An isoleucine on a helix, its greasy side chain sitting among acidic neighbours, is the most distinctive residue of this site. The target is an MGMT family protein from Desulfuromonadales, possibly a single domain of it, and the binder is a nanobody of 117 residues. All structures here are models, and every effect on binding is a prediction from scoring their interfaces, with nothing measured.

Target sequence: MAEKKTGLLFQCIYTLVKQIPPGYVCSYGCLAQKVGCTARTVGFALSALPARNDVPWQRIVNSRGMISPRADGGRHQLQRDLLEIEGVCFDGTNRIDLIAHGWNFP

Starting nanobody: QVQLVESGGGLVQAGGSLRLSCAASGITVEKNAMAWYRQDPGKQRALVARIFAGGRIYYDDSVKGRFTISRDNAKNTVHLQMNSLKPEDTAVYYCNAVEVRYRLPYWGQGTQVTVSS

This is the structural model for those sequences.
Amino acid sequence: MAEKKTGLLFQCIYTLVKQIPPGYVCSYGCLAQKVGCTARTVGFALSALPARNDVPWQRIVNSRGMISPRADGGRHQLQRDLLEIEGVCFDGTNRIDLIAHGWNFP
Amino acid sequence: QVQLVESGGGLVQAGGSLRLSCAASGITVEKNAMAWYRQDPGKQRALVARIFAGGRIYYDDSVKGRFTISRDNAKNTVHLQMNSLKPEDTAVYYCNAVEVRYRLPYWGQGTQVTVSS
């Protein structure tokens, strides 16, 4: 029962992330506002995903449209690869145009 | 289980050519993103070339016009044809697969490419 409340919060986060279609992104802060939690909590929930998962965690970026600078080199590259596979473009400063690719939840 | 096995590395003189091969099992090269990465001593792995499931190809600027990535769907194998090799191309080369459905990367053990002056 103690784990149940944390699990429900994380599942809410994952459910919203699953609504983001391929080719679109959302910031940690924007998602956190929709859930009613902090951007740090969103980051923690995404880092808690098992290696094999069906949650499109790659679609969450920082408010500057960048992949988090704290990600290690392997995870940072994987996130970029997954986004590029979906057709997301990075500009010459490694930023995603959030007007073009940003997701607005209904 | 997914397995990627690289071959074709070796020692070659500058200006020469090598053909790297990556034999895949447990994953279909046609249906997933396949890539070659390189790792220089003391550095992180860097993307060299990628072939996407739909056939679109990406090359790092440093290898455009010299390297060609391709796949043989019948043999479930990905290749990197490396022409006009330079000493700067010396690195361990890794085959990479991204299973897009589950956001999972897979890596081979690497093959050494050494380009002498």

Numbering runs sequentially along each chain and follows no antibody scheme. In the starting model, the target's Ile85 is surrounded by the binder's Ala33 (CDR1), Phe52 (CDR2), and Val98 and Val100 (CDR3). On the same helix, the target's Asp81 takes a salt bridge from binder Arg50 and a hydrogen bond from framework Tyr37. Further along CDR3, Tyr102, Arg103 and Leu104 lie against the target's stretch from Ala51 to Gln58, which is mostly loop. This design is the current lead until a mutant displaces it.

The first mutant logged carries V98W and R101A, both in CDR3. Predicted affinity for the target worsens sharply. Val98 fits against the target's Leu82 and Ile85, while Arg101 only grazes Asn53, and with both replaced the model cannot place the binder reliably. An indole may be too bulky for the space a valine fills against the helix, although the two substitutions are not tested separately.

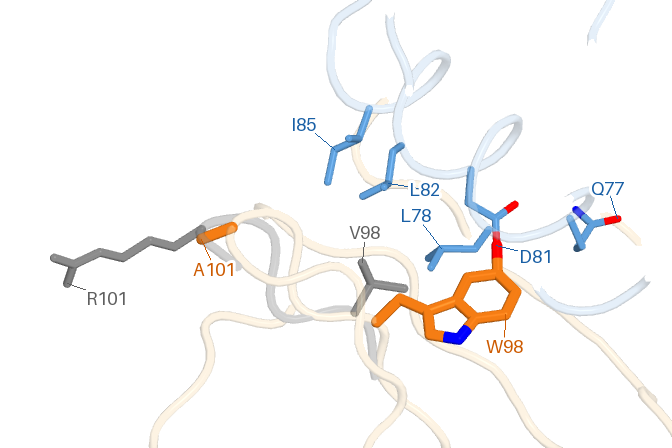
The V98W and R101A substitutions near target Gln77, Leu78, Asp81, Leu82 and Ile85, with old side chains in gray, new ones in orange and target residues in blue. Dashes in these pictures mark polar contacts in a single prediction; the discussion ignores those that don't recur across predictions.

Due to R50F in CDR2, the modelled interaction is severely undermined. Arg50 forms a salt bridge with the target's Asp81, and the mutant has no dependable binding pose. A phenyl ring offers a carboxylate neither a countercharge nor a hydrogen bond donor. As this is the only substitution, the result suggests that the charge pair anchors the nanobody on the helix.

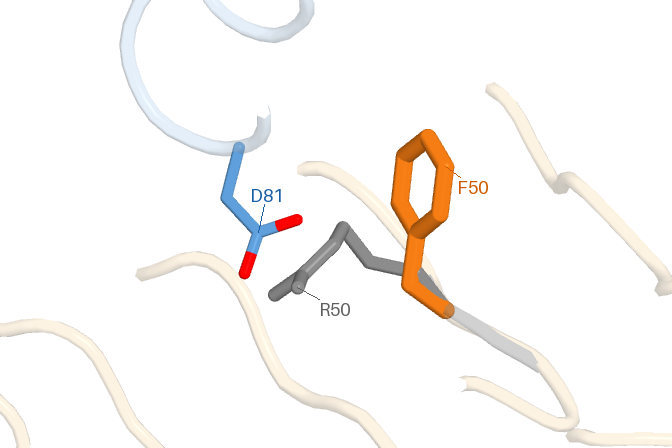
R50F beside target Asp81, with the mutant laid onto the earlier design's pose.

If L104Y is made in CDR3, the binder is expected to bind the target better. Tyrosine rests against the target's Ala51 and Arg52, just as leucine does, and its ring may be a better surface for the long, flat-ended arginine. Nearby, binder Glu99 gains a salt bridge to Arg52, and binder Tyr102 gains a main-chain hydrogen bond with the backbone of the target's Asn53. Some of the benefit may therefore come from a better seating of the whole loop. This mutant becomes the current lead.

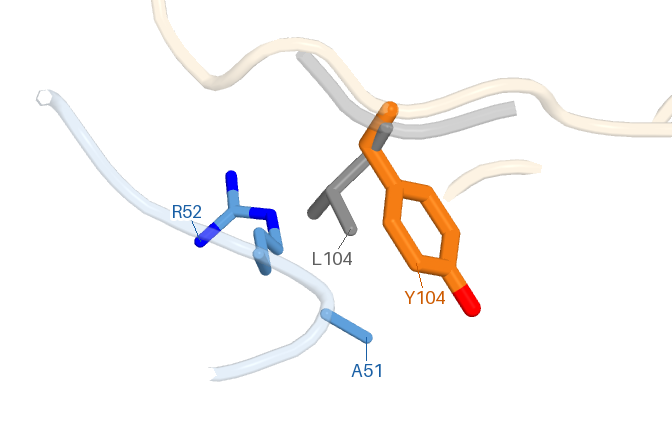
L104Y with target Ala51 and Arg52.

The effect of E99L with Y104E on target binding is a probable large impairment, by prediction. In the current lead, Glu99 pairs with the target's Arg52 and Tyr104 covers Ala51 and Arg52. The mutant has no trustworthy pose. It still carries an acid in CDR3, but a glutamate at 104 evidently does not make up for losing both the original salt bridge and the ring. The share of each loss is unknown.

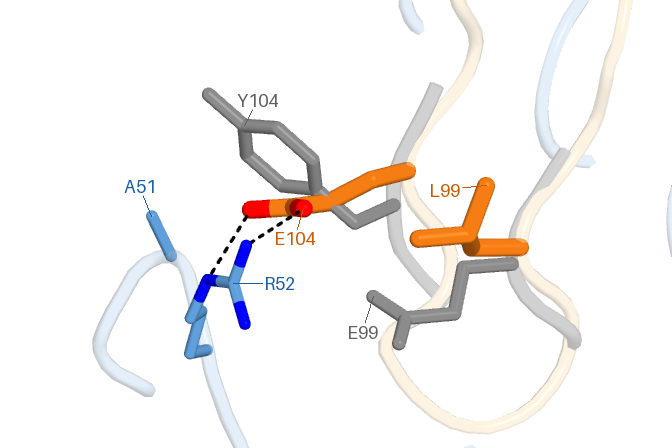
Y104E and E99L with target Ala51 and Arg52.

The Y102A and Y104Q mutant is predicted to engage the target far less strongly than the current lead does. Both tyrosines lie against the target's Arg52, with Tyr104 also reaching Ala51 and Tyr102 bonding through its backbone to Asn53. Without them, no convincing complex emerges. Alanine could in principle keep the backbone bond, so the likelier problem is the removal of both aromatic surfaces around Arg52 at once.

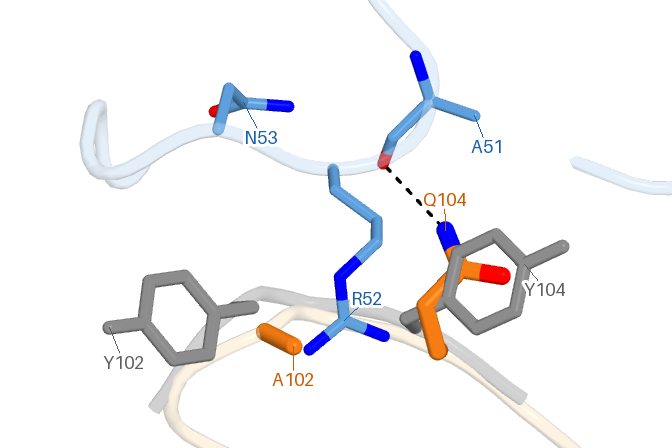
Y102A and Y104Q with target Ala51, Arg52 and Asn53.

For Y104P with Y106I, the computed binding call is much weakened relative to the current lead. Tyr106 only brushes the target's Arg52, whereas Tyr104 sits firmly on Ala51 and Arg52. The model fails to settle on a pose for the mutant. Proline removes the aromatic ring and constrains the backbone directly before binder Pro105, which could distort CDR3. Position 104 is now common to three poorly ranked mutants, but each has a second substitution, so the case is circumstantial.

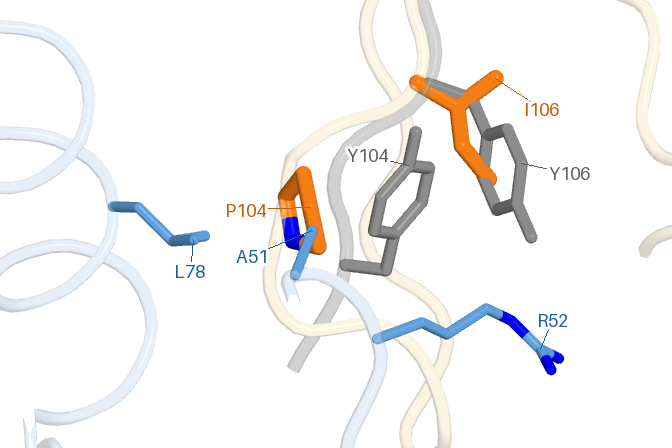
Y104P and Y106I near target Ala51, Arg52 and Leu78, with the mutant laid onto the earlier design's pose.

Logged next are Y58K in CDR2 and V98I in CDR3. Predicted affinity improves. Tyr58 has no lasting contact with the target, but Lys58 forms a salt bridge with Glu84, at the price of approaching the like-charged Arg80. Where Val98 meets the target's Leu82 and Ile85, Ile98 meets Leu78, Asp81 and Ile85. Binder Arg56 also recovers a hydrogen bond to the backbone of Glu84, seen earlier in the starting model. A new charge pair and a slightly larger branched side chain both suit this helix, and either could account for the gain. Both are carried into the current lead.

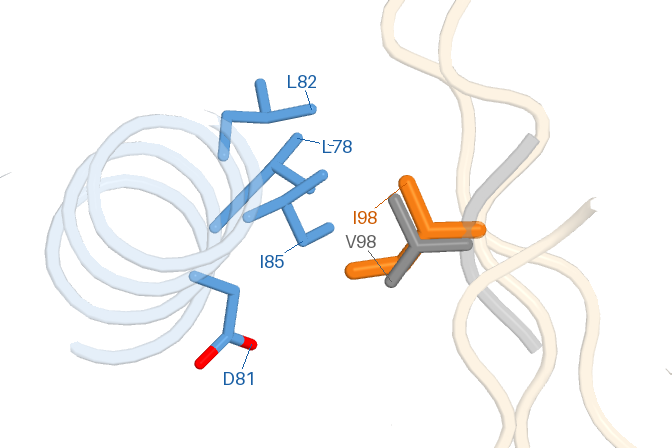
V98I with target Leu78, Asp81, Leu82 and Ile85.

Due to R50E and F52V in CDR2, the predicted interaction is undermined. Arg50 lies against the target's Asp81 and pairs with its charge, while Glu50 holds no stable contact, as might be expected of an acid facing another acid. Phe52 covers the target's Glu84 and Ile85, but Val52 reaches only Ile85, and binder Ile98 slips off Ile85 too. The two substitutions are confounded, though the result agrees with R50F in suggesting that position 50 needs its positive charge.

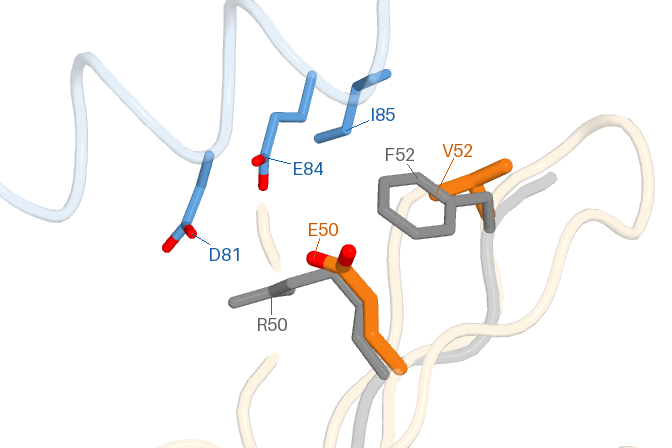
F52V and R50E with target Asp81, Glu84 and Ile85.

If R103H is made in CDR3, the binder is predicted to bind about equally well. Arg103 stretches across the target's Val55, Pro56, Trp57 and Leu82 and hydrogen bonds to Gln58, but brings its charge close to Arg59. His103 avoids that repulsion, hydrogen bonds to the backbone of Asn53 and Val55, and nestles against Asp54, Val55, Pro56, Gln58 and Leu82. It gives up the Gln58 hydrogen bond and the Trp57 contact. Gains and losses appear to cancel, and the current lead keeps its arginine.

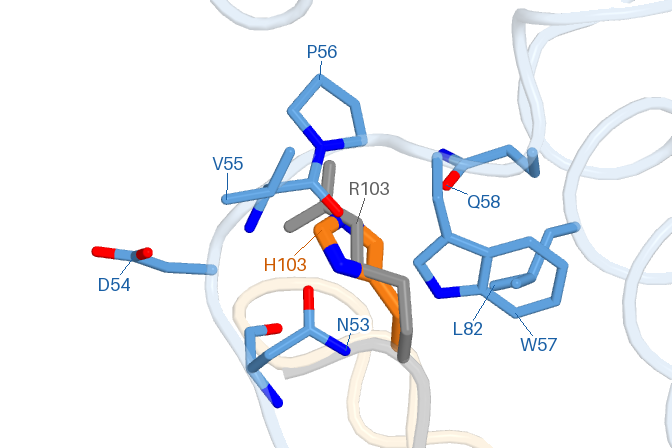
R103H with target Asn53 through Gln58 and Leu82.

R101T with R103E is a probable large impairment of modelled binding. Arg101 only skims the target's Asn53 and Asp54, while Arg103 fills the patch around Val55, Pro56, Trp57 and Leu82. The mutant cannot be placed with any confidence. A glutamate might seem a good match for the target's nearby Arg59, but it would put a carboxylate among nonpolar side chains and backbone carbonyls. The pair also strips two positive charges from a binder facing several acids. Arg101 is replaced in the V98W mutant too, so its light contact is no proof that it is dispensable.

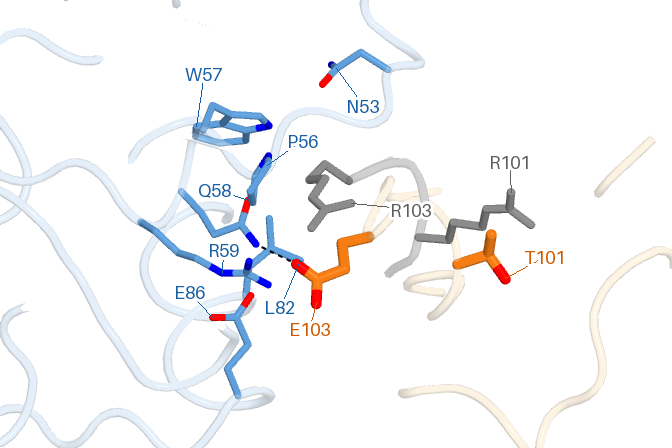
R103E and R101T near target Asn53, Pro56, Trp57, Gln58, Arg59, Leu82 and Glu86.

The Y106W mutant is expected to engage the target about as strongly as the current lead does. Tyr106, at the end of CDR3, makes only glancing contact with the target's Arg52, and Trp106 makes none that persists. The larger ring seems to find no extra surface to cover at this edge of the interface, and it is not adopted.

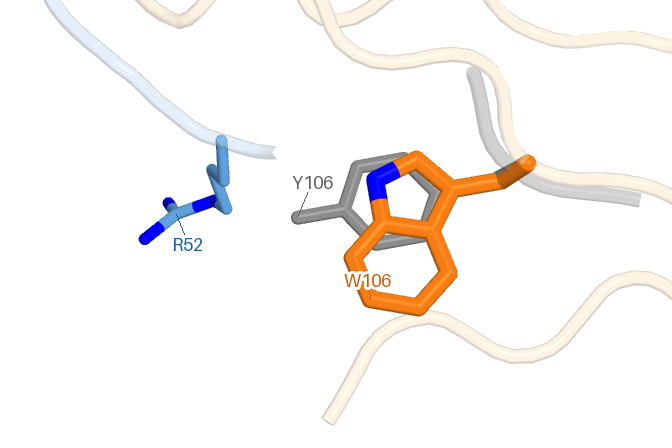
Y106W with target Arg52.

With Y102S and Y106Q, the predicted binding call is weakened relative to the current lead. Ser102 keeps the main-chain hydrogen bond with the target's Asn53 but loses the contacts that the tyrosine makes with Arg52 and Asp54. Gln106 grazes Arg52 much as Tyr106 does. Elsewhere in CDR3, Ile98 gains contact with the target's Leu82 and Val100 leaves Ile85. The missing ring at 102 is the more plausible cause, though it is not isolated, and the backbone bond alone does not seem to be enough.

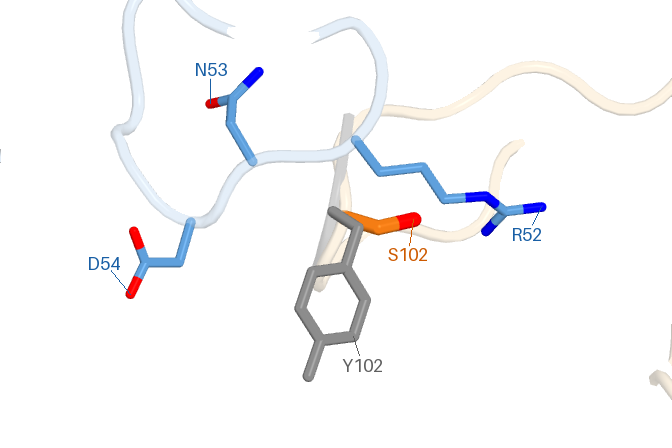
Y102S with target Arg52, Asn53 and Asp54.

Logged next is F52N in CDR2. Computed affinity for the target improves. Phe52 lies over the target's Glu84 and Ile85, whereas Asn52 touches only Ile85, and binder Ile98 and Val100 both lose their contact with that isoleucine. In exchange, binder Arg50 gains a salt bridge to Glu84. A small polar side chain may leave room for the arginine to reach a carboxylate that the ring was covering. Valine at 52 is small too, but in that mutant there is no Arg50 to take advantage. Asn52 joins the current lead.

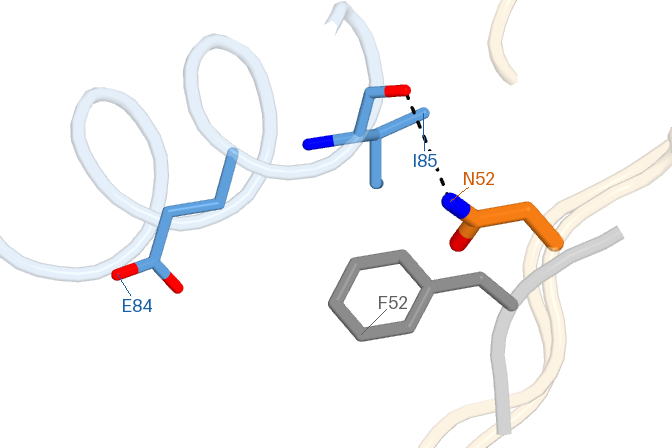
F52N with target Glu84 and Ile85.

With R103H made on this updated lead, the modelled interaction is essentially undisturbed. Histidine again trades the arginine's Gln58 hydrogen bond and Trp57 contact for bonds to the backbone of the target's Asn53 and Val55, and escapes the charge of Arg59. It lies against Asp54, Val55, Pro56 and Leu82, and binder Ile98 returns to Ile85. The exchange again looks even, so the current lead stays.

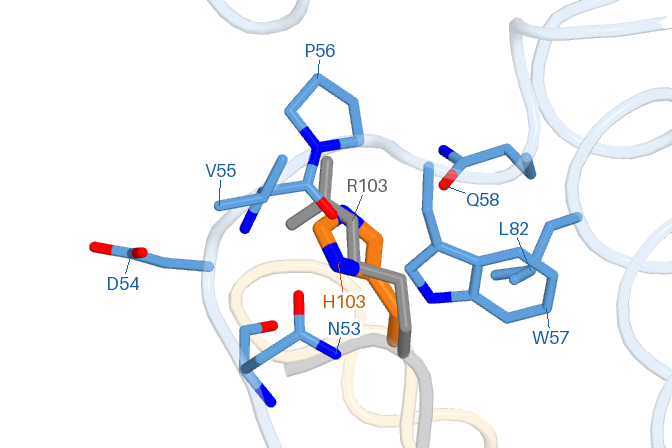
R103H with the target's Asn53 to Gln58 stretch and Leu82.

If R103H is made together with P105S, the binder is predicted to bind the target better. His103 keeps its bonds to the backbone of Asn53 and Val55 and now touches the whole run from Asp54 to Gln58, as well as Leu82. Pro105 rests on the target's Leu78, which Ser105 scarcely reaches and binder Ile98 also leaves. However, both Ile98 and Val100 are now against Ile85, and framework Arg45 gains a backbone hydrogen bond to the target's Gln77. Since R103H alone is neutral on the same lead, the serine makes the difference, at least in the company of histidine. Releasing the proline's constraint may let CDR3 settle more closely. Both substitutions enter the current lead.

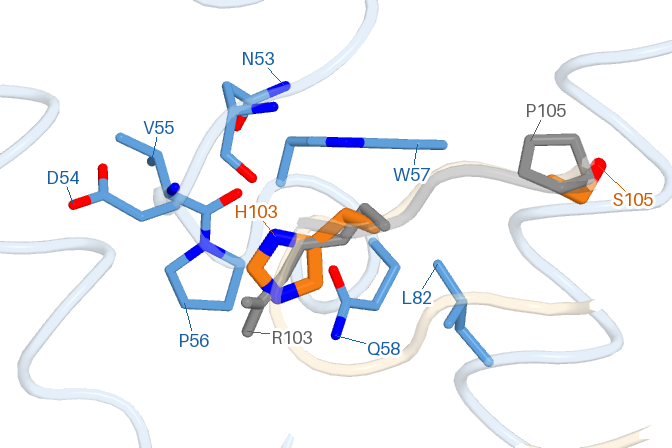
R103H and P105S, with target Asn53 through Gln58 and Leu82.

T28A in CDR1 is a probable wash for predicted binding. Neither threonine nor alanine holds a contact with the target, so trimming this side chain leaves the interface with nothing to gain or lose. The current lead is unchanged.

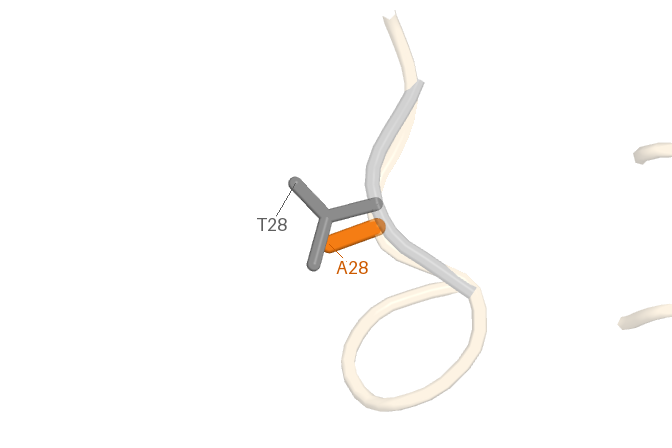
T28A, with no target residue close enough to be drawn.

The T28A and R56K mutant is modelled to engage the target about as strongly as the current lead does. Position 28 remains out of contact. In CDR2, Arg56 hydrogen bonds to the backbone of the target's Glu84 and Ile85, while Lys56 forms no stable contact. Losing these bonds has no evident cost, perhaps because they are exposed and water can replace them. Neither substitution is kept.

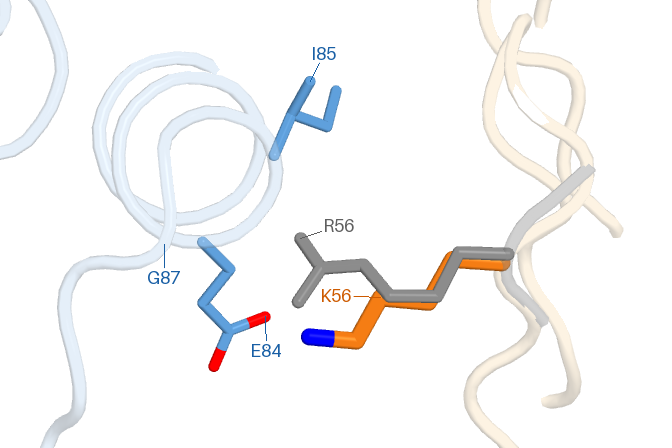
R56K with target Glu84, Ile85 and Gly87.

For T28A with G54D, the computed binding call is about unchanged relative to the current lead. Neither position holds a contact with the target before or after. The new aspartate in CDR2 is presumably far enough from the target's acidic helix for its charge to matter little, and the lead stays as it is.

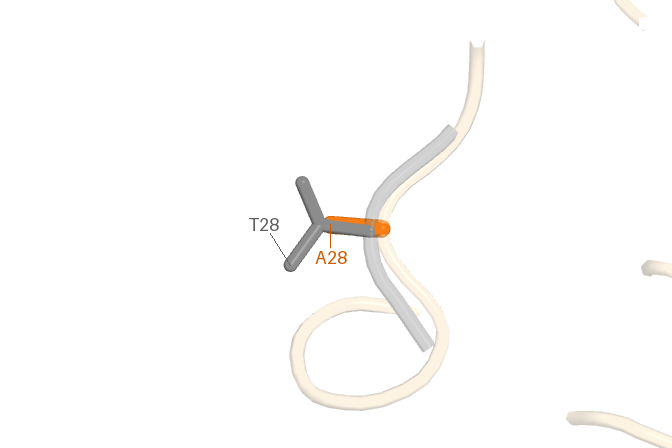
T28A, again with no target residue near enough to show.

Logged next is R56K alone. Predicted affinity is roughly maintained. The hydrogen bonds to the backbone of the target's Glu84 and Ile85 disappear again, and binder His103 loses its contact with Leu82. This supports the reading that the bonds from Arg56 contribute little, at least when a positive charge remains there. The substitution is not adopted.

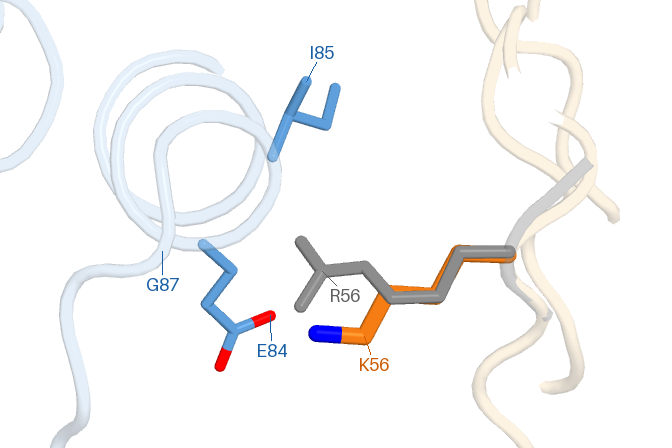
R56K on its own, with target Glu84, Ile85 and Gly87.

The best design overall carries F52N, Y58K, V98I, R103H, L104Y and P105S. Its predicted binding is far better than that of the starting nanobody, and its interface is modelled with confidence.

Final nanobody: QVQLVESGGGLVQAGGSLRLSCAASGITVEKNAMAWYRQDPGKQRALVARINAGGRIKYDDSVKGRFTISRDNAKNTVHLQMNSLKPEDTAVYYCNAIEVRYHYSYWGQGTQVTVSS

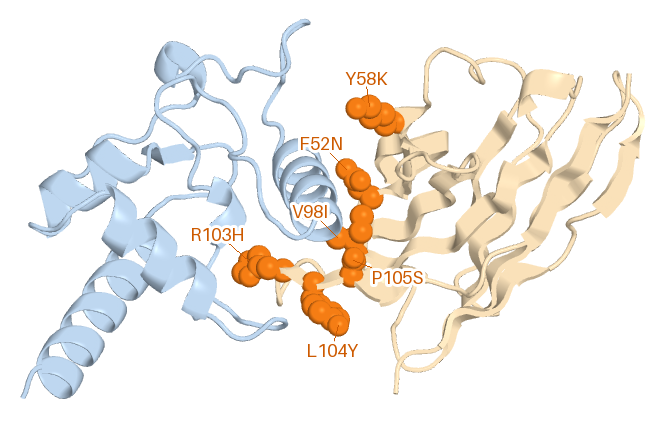
The whole final complex, with the target in pale blue, the binder in pale orange and the side chains that differ from the start as orange spheres.

On this target's helix, the predictions favor positive charge facing Asp81 and Glu84, next to compact side chains around Ile85. Binder Arg50 has the strongest support and pairs with both acids, with Tyr37 also bonding to Asp81 and Lys58 to Glu84. A small polar residue at 52 is preferred to phenylalanine. Ala33, Ile98 and Val100 supply the nonpolar contact with Ile85. On the target's loop, the predictions favor aromatic rings at binder positions 102 and 104 around Arg52, with Glu99 as its countercharge. Position 103 accepts arginine or histidine, both of which can hydrogen bond while covering the patch at Val55 and Pro56, and histidine does best with serine at 105.

The clearest thing to avoid is replacing Arg50. Tryptophan at 98, glutamate at 103, loss of Glu99 or Arg101, and small or polar replacements for the tyrosines at 102 and 104 also go with poorer predicted binding, although each is seen only alongside another substitution. Positions 28, 54, 56 and 106 tolerate the neutral substitutions described above and show no predicted gain from them.